Designing a minibinder against CheW

Target, chemotaxis protein CheW from a Pyrinomonadaceae bacterium: MNDQMLSGQHPPLNDTREAGSFRDDPSRERQPETTRKLQLLSVGSLVLGIFEDEIATIAEWRRPTPLPHAPLAVLGVVSIQGRILTVLDPLYLFGETSTPLGFPFEIQVALRGDEQIALAVENTGETLDLAPRDIQPPLETLIRVVGGIFHYGDQRVNVIQVKELFPAALRGRERRRRRF

Starting design, a helical minibinder of 70 residues: MEEVRKYFEKIPNVEDLKAILEIYKRLLKMAKKQDDKDIEMIKSFEETIEVLKEVIAEKEYYGYYDEDFQ

Predicted complex (target, then binder):
Amino acid sequence: MNDQMLSGQHPPLNDTREAGSFRDDPSRERQPETTRKLQLLSVGSLVLGIFEDEIATIAEWRRPTPLPHAPLAVLGVVSIQGRILTVLDPLYLFGETSTPLGFPFEIQVALRGDEQIALAVENTGETLDLAPRDIQPPLETLIRVVGGIFHYGDQRVNVIQVKELFPAALRGRERRRRRF
Amino acid sequence: MEEVRKYFEKIPNVEDLKAILEIYKRLLKMAKKQDDKDIEMIKSFEETIEVLKEVIAEKEYYGYYDEDFQ
């Protein structure tokens, strides 16, 4: 171990590393906190994030086939790569009203997993490399679909808990009950 | 439900109807697991599932007699 050693320099710009060092060992690294790539997506005024490892494919919009009696958050079904997926409307999930007729969805984000869902959005944005500690806990007032938040520029990104999407589509909203 | 039956009858591909049936079964399963159950929605899914089963059975029955027997 040598150095405690090392490579020292006049450490000015470093900052991120412990300065002064002296070289210890790297012998046993801490387990690395891996980053995951988060795909930013936009729809209306919402900015959503979904991890790329939860996305099966991103497809060009095709009008979903409606499902009778399905909840308003369910736009219908679409076939992507030979699988029929339930297309969910994030505007409804985050609000309380139906999406305007003719809303210009441009993309379906097909998600991995057994739930067979896709999410309707307008645009893809950047991908970001994030570690878990980069994501703050969601505010308690946010819907369960939001598993975390962070700010990117002046926008709040809502990181999606994919497993909560289907249950949220079925949840009877607070029923419009008013509190005093 | 007559309008729902007519809607599904217009879908020619039986495998598509079967996939849709599985989607309604999943909708029903998840709806029953909600803490604040929507009883009317659950009933609608149950009825829609039965209609889908009938439409699928009819399309398979006619297809069975028409195509099989050569």
């Amino acid at each position: 171990m040598n150095d405690q050693m090392l490579s020292g320099q006049h450490p000015p710009l470093n900052d991120t590393r412990e300065a002064g060092s002296f070289r210890d060992d790297p012998s046993r690294e801490r387990q690395p906190e891996t980053t995951r790539k988060l795909q930013l997506l936009s729809v209306g005024s919402l900015v959503l994030g979904i991890f790329e490892d939860e996305i099966a494919t991103i497809a060009e919009w095709r009008r979903p086939t409606p499902l009778p009696h399905a909840p308003l958050a369910v736009l219908g079904v679409v076939s992507i790569q030979g699988r029929i997926l339930t297309v969910l409307d994030p505007l409804y999930l985050f609000g309380e009203t139906s999406t305007p007729l003719g809303f210009p969805f441009e993309i379906q984000v097909a998600l991995r997993g057994d739930e067979q869902i896709a999410l309707a959005v307008e645009n893809t944005g950047e991908t970001l490399d994030l570690a878990p500690r980069d994501i703050q806990p969601p505010l308690e007032t946010l819907i369960r679909v939001v598993g975390g938040i962070f700010h990117y520029g002046d926008q709040r990104v809502n990181v999606i808990q994919v497993k909560e999407l289907f249950p949220a589509a079925l949840r009877g909203r607070e029923r419009r009950r008013r509190r005093f | 439900m007559e309008e729902v039956r007519k809607y599904f009858e217009k879908i020619p591909n039986v495998e598509d109807l079967k996939a849709i049936l599985e989607i309604y079964k999943r909708l029903l399963k998840m709806a029953k697991k909600q803490d604040d159950k929507d009883i009317e929605m659950i009933k609608s899914f149950e009825e829609t599932i039965e209609v889908l089963k009938e439409v699928i059975a009819e399309k398979e029955y006619y297809g069975y007699y028409d195509e099989d027997f050569q």

The site on the target spans a loop from T65 to V74, strand residues V77, I84 and T86, a polar loop at D114 to Q116, and a helical patch of F166, P167 and L170 beside R171. All structures and outcomes here are computed, with no experimental confirmation. Each mutant is made from, and compared with, the best design so far, called the working design. Substitutions are always in the binder.

Problem: A19 rests on target I84, and L27 on target F166. Which way does binding move with A19L and L27E?

Solution: Sharply downward in the prediction, which finds no reliable bound arrangement. A charge beside the target's F166 ring is probably costly, though the larger L19 could also crowd the site.

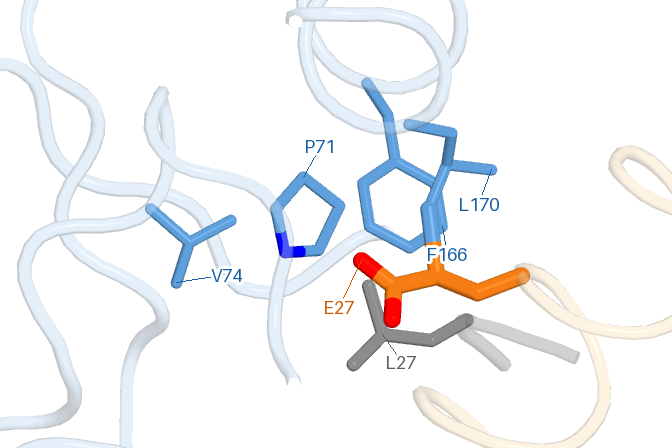
L27E near target P71, V74, F166 and L170, with the old side chain gray, the new one orange and target residues blue. These views use one predicted model apiece and draw its polar contacts as dashes; some don't hold up in repeat predictions, and the text doesn't count them.

Problem: R26 hydrogen-bonds to the target backbone at D114 and E115, L27 meets F166, and Q34 grazes P167, L170 and R171. Can I order R26S, L27V and Q34K without worrying about losing binding?

Solution: No, predicted binding drops steeply. V27 still reaches the target, but S26 is too short to keep the hydrogen bonds, and K34 sets a positive charge near target R171. Either could contribute.

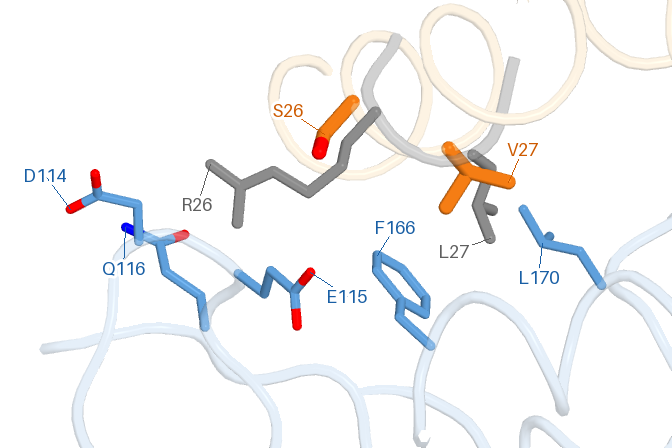
R26S and L27V near target D114, E115, Q116, F166 and L170.

Problem: F8 lies against target P68, L27 against F166, and Q34 lightly against the patch around R171. What happens to binding with F8N, L27N and Q34I?

Solution: It is expected to fall a long way. I34 meets target P167 and R171, but N8 lets go of P68, and N27 puts a polar amide against F166 and L170. Both asparagines probably weaken hydrophobic packing.

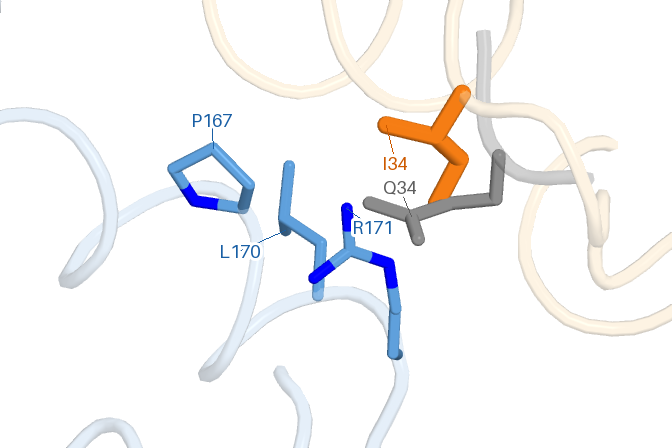
Q34I near target P167, L170 and R171.

Problem: I20 brushes target L67, L27 contacts F166, and D38 skims R175. Is the mutant with I20L, L27V and D38E affinity-enhancing, affinity-reducing or affinity-neutral?

Solution: Affinity-reducing, as modelled. L20 and E38 make only glancing contacts, while V27 stays on target F166. The smaller valine may fill the space less well, although its effect is not isolated.

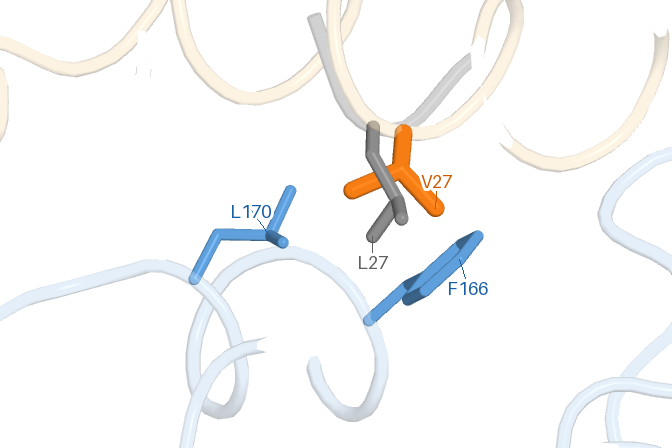
L27V near target F166 and L170.

Problem: D36 sits in a loop with no lasting target contact, and S44 lies against target H69. In which direction do D36V and S44A shift binding?

Solution: Upward, by prediction, and this becomes the working design. A44 keeps the H69 contact and V36 stays off the target, so contacts do not explain the gain. Alanine's preference for helices may steady the binder's third helix.

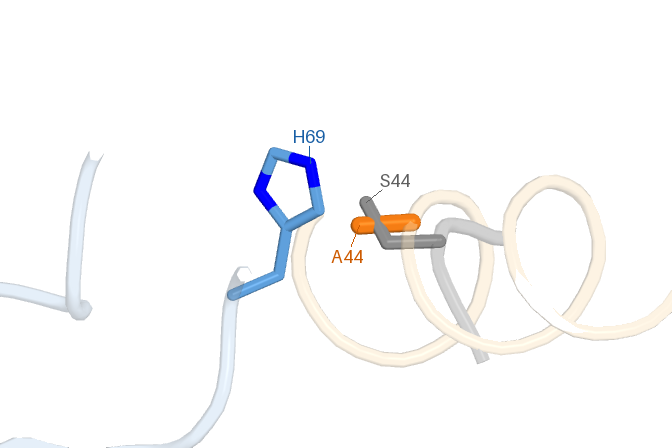
S44A near target H69.

Problem: L27 contacts target F166, Q34 now rests on P167 and L170, and E40 forms a salt bridge with R177. Is it safe to order L27F, Q34E and E40K?

Solution: Yes, computed binding holds about steady, and the working design is unchanged. F27 reaches target L67, A70, P71 and V74 as well as F166, and E34 pairs with R171. However, K40 gives up the R177 bridge and binder M41 leaves P71 and L170, so gains and losses may cancel.

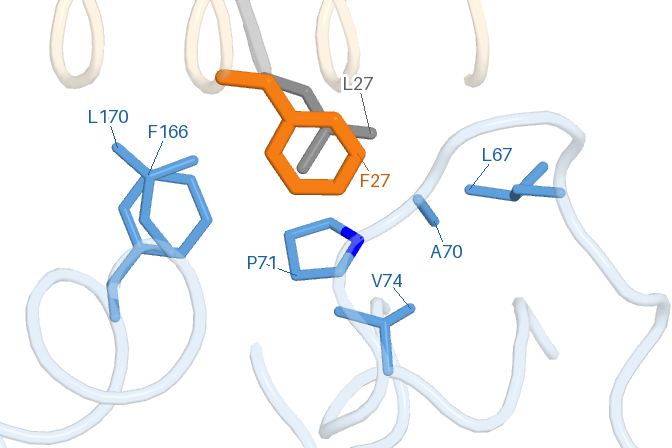
L27F near target L67, A70, P71, V74, F166 and L170.

Problem: Y7 hydrogen-bonds to the backbone of target P66 and touches P68 and F180. Y24 bonds to the P68 backbone and touches L67. What becomes of binding with Y7M and Y24M?

Solution: It likely goes far down. The methionines keep contact with target P68 and L67, but lack hydroxyls, and both hydrogen bonds vanish. This suggests that the loop needs more than a greasy partner.

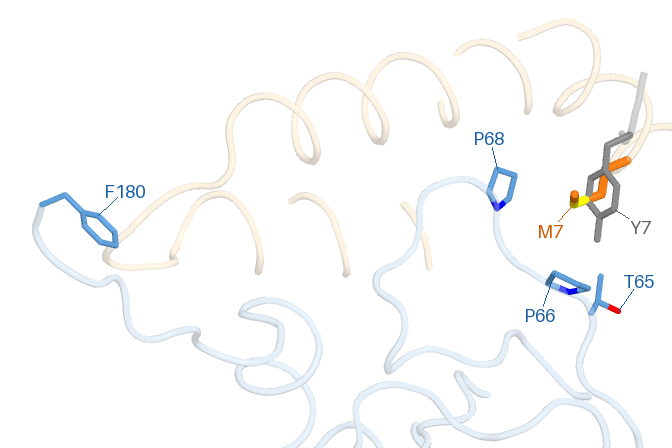
Y7M near target T65, P66, P68 and F180.

Problem: I23 sits against target V77 and I84, and Q34 against P167 and L170. How would you categorise I23Y with Q34E?

Solution: Strongly affinity-reducing in the model, with no trustworthy placement of the binder. Q34E has already appeared in a neutral mutant, so suspicion falls on tyrosine, which may be too bulky against the target's strands.

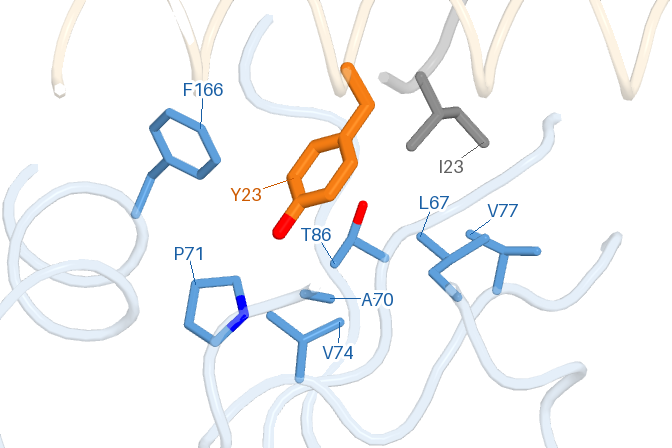
I23Y near target L67, A70, P71, V74, V77, T86 and F166.

Problem: L27 touches target F166, K32 has no persistent partner, and E40 pairs with R177. Give the direction of any change in binding for L27F, K32L and E40K.

Solution: Predicted binding moves upward, and all three substitutions enter the working design. F27 lies among target L67, P71, V74, T86, F166 and L170, plausibly filling a hydrophobic pocket better than leucine. Neither L32 nor K40 holds the target. The earlier, neutral F27 mutant had Q34E in place of K32L, so keeping Q34 or gaining L32 may also matter.

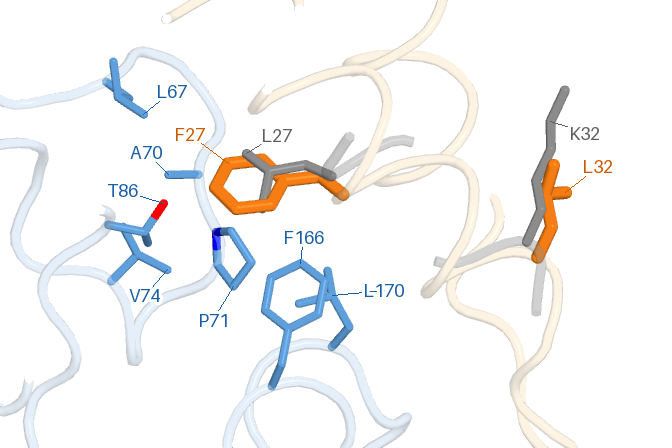
L27F and K32L near target L67, P71, V74, T86, F166 and L170.

Problem: E15 makes no regular target contact, D16 grazes I84, and Q34 meets L170 and R171. Can I order E15Y, D16L and Q34E without risking binding?

Solution: Yes, modelled binding should stay level, though nothing is carried forward. Y15 remains free, L16 settles on target I84, and E34 forms a salt bridge with R171. Repulsion from nearby target E174, and F27 slipping away from T86 and L170, may offset these gains.

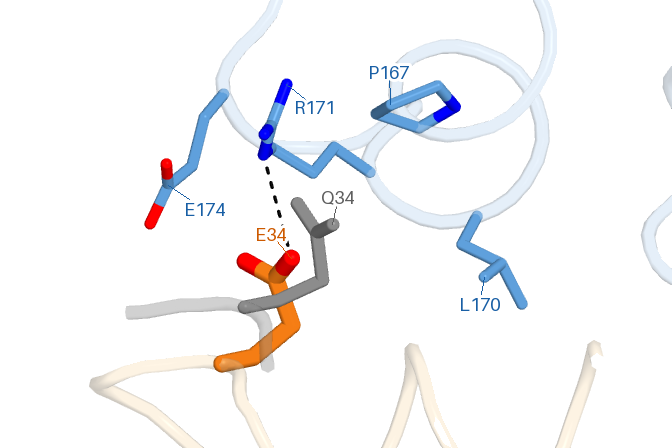
Q34E near target P167, L170, R171 and E174.

Problem: P12 and D35 are loop residues without stable target contacts, while M30 covers target F166, P167 and L170. What happens with P12N, M30E and D35E?

Solution: Binding likely stays put, as does the working design. N12 and E35 stay off the target, and E30 touches the same residues as methionine. Presumably its carbon stem supplies the packing while its charge stays near water.

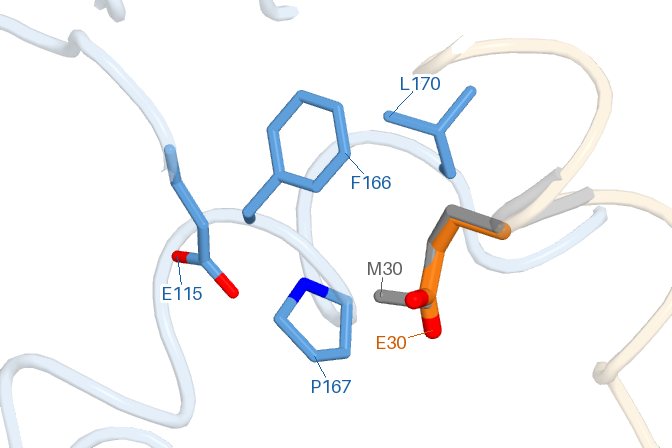
M30E near target E115, F166, P167 and L170.

Problem: R26 leans on target F166, F27 occupies the pocket, and F45 contacts P71 and L170. Classify the effect of R26E, F27L and F45I on affinity.

Solution: Affinity-reducing, by prediction. L27 retains only target P71 and F166, and I45 merely brushes H69, so lost aromatic packing is a likely cause. E26 still meets F166, but its charge may suit the acidic D114 and E115 loop poorly.

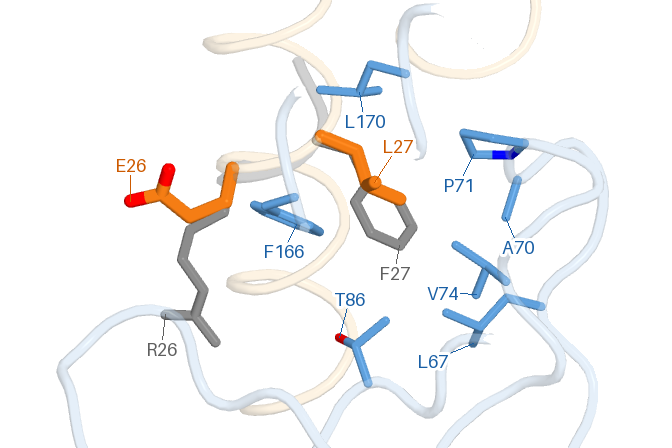
F27L and R26E near target L67, P71, V74, T86, F166 and L170.

Problem: V4 and F8 press on target P68, while Y24 bonds to its backbone and touches L67. Where do V4T, F8D and Y24S take binding?

Solution: Steeply downward in the computation, which yields no dependable complex. Polar replacements probably strip away the hydrophobic cradle around target P68, though their separate shares are unknown.

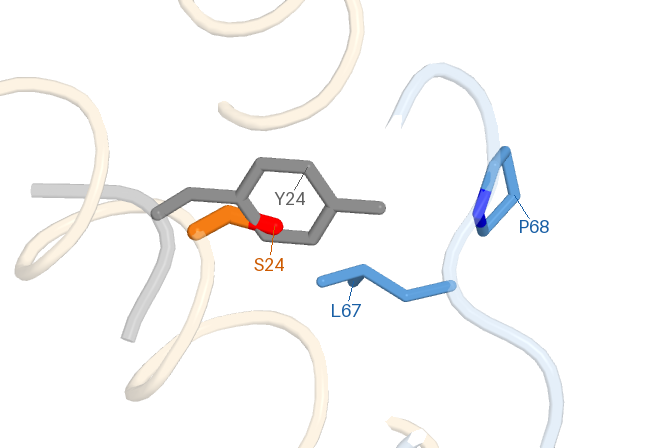
Y24S near target L67 and P68.

Problem: E9 has no consistent target partner, I23 now only skims L67, V77, I84 and T86, and M30 covers F166, P167 and L170. Can I order E9R, I23V and M30E without fear of weaker binding?

Solution: Yes, binding is predicted to improve, and this becomes the working design. V23 rests on target V77, F27 adds A70, E30 keeps methionine's partners, and R9 stays unengaged. M30E appeared earlier in a neutral mutant, which points toward the other substitutions. Valine may fit better beside the large F27.

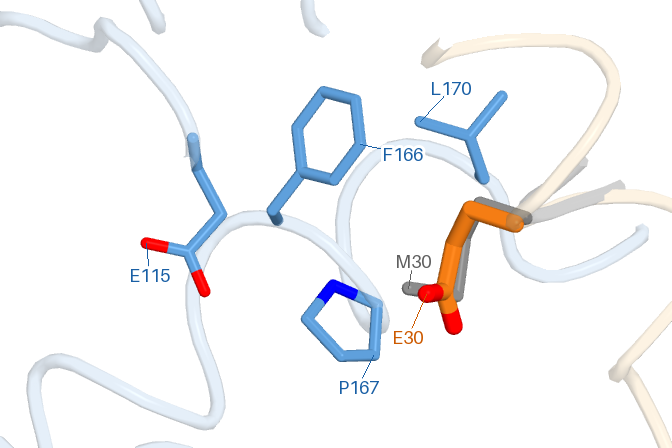
M30E near target E115, F166, P167 and L170.

Problem: D16 brushes target I84, V23 touches V77, and Q34 lies along R171. What does binding do with D16N, V23Y and Q34E?

Solution: It likely goes down sharply. N16 still only grazes target I84, and E34 sits near the like-charged E174. Y23 gains broad contact and hydrogen bonds to the backbone of target I84, T86 and Q116, yet binder R26 loses Q116 and F27 loses T86. The ring may displace its neighbours, so more contacts need not mean a better design.

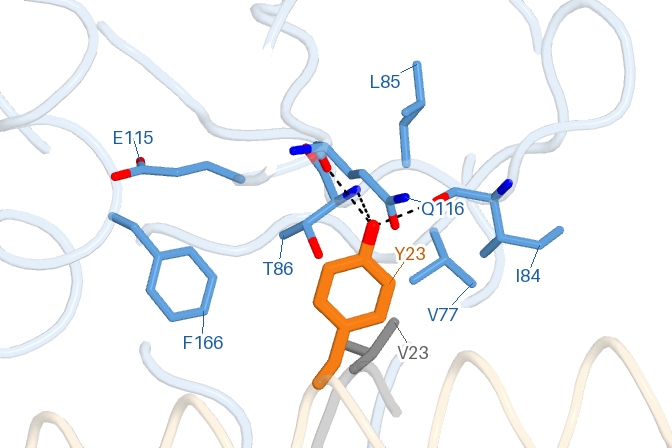
V23Y near target V77, I84, L85, T86, Q116 and F166.

The best design overall carries E9R, I23V, L27F, M30E, K32L, D36V, E40K and S44A. Its modelled interface is confident, and its predicted binding is far better than at the start.

Final design: MEEVRKYFRKIPNVEDLKAILEVYKRFLKEALKQDVKDIKMIKAFEETIEVLKEVIAEKEYYGYYDEDFQ

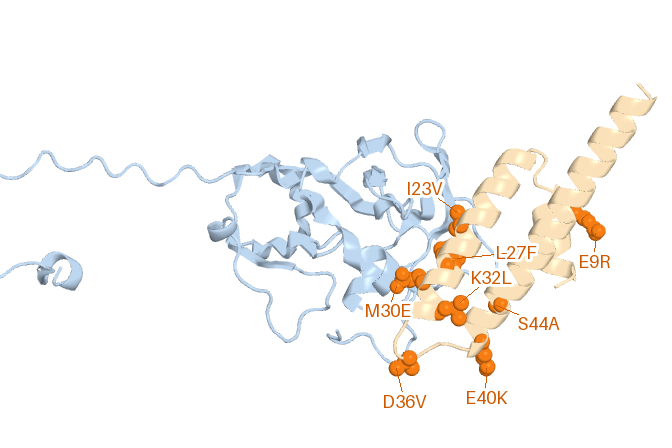
The final complex, with the target pale blue, the binder pale orange and side chains that differ from the start as orange spheres.

The predictions favor a binder that grips the target's P66 to P68 loop and fills the hydrophobic pocket beside F166. For the loop, they favor nonpolar V4 and F8, with tyrosines at 7 and 24 to bond to the target backbone. For the pocket, they favor phenylalanine at 27, supported by F45 and M41 near target L170. Position 23 appears to suit a compact hydrophobic residue such as valine, and 26 an arginine beside the acidic loop. Position 30 accepts methionine or glutamate, and 44 accepts alanine.

Mutants fare poorly in the predictions when they put polar residues around target P68, small or polar ones at binder 27, or tyrosine at 23, and a salt bridge from binder 34 to target R171 brings no evident net gain. Because substitutions come in groups, these preferences remain inferences.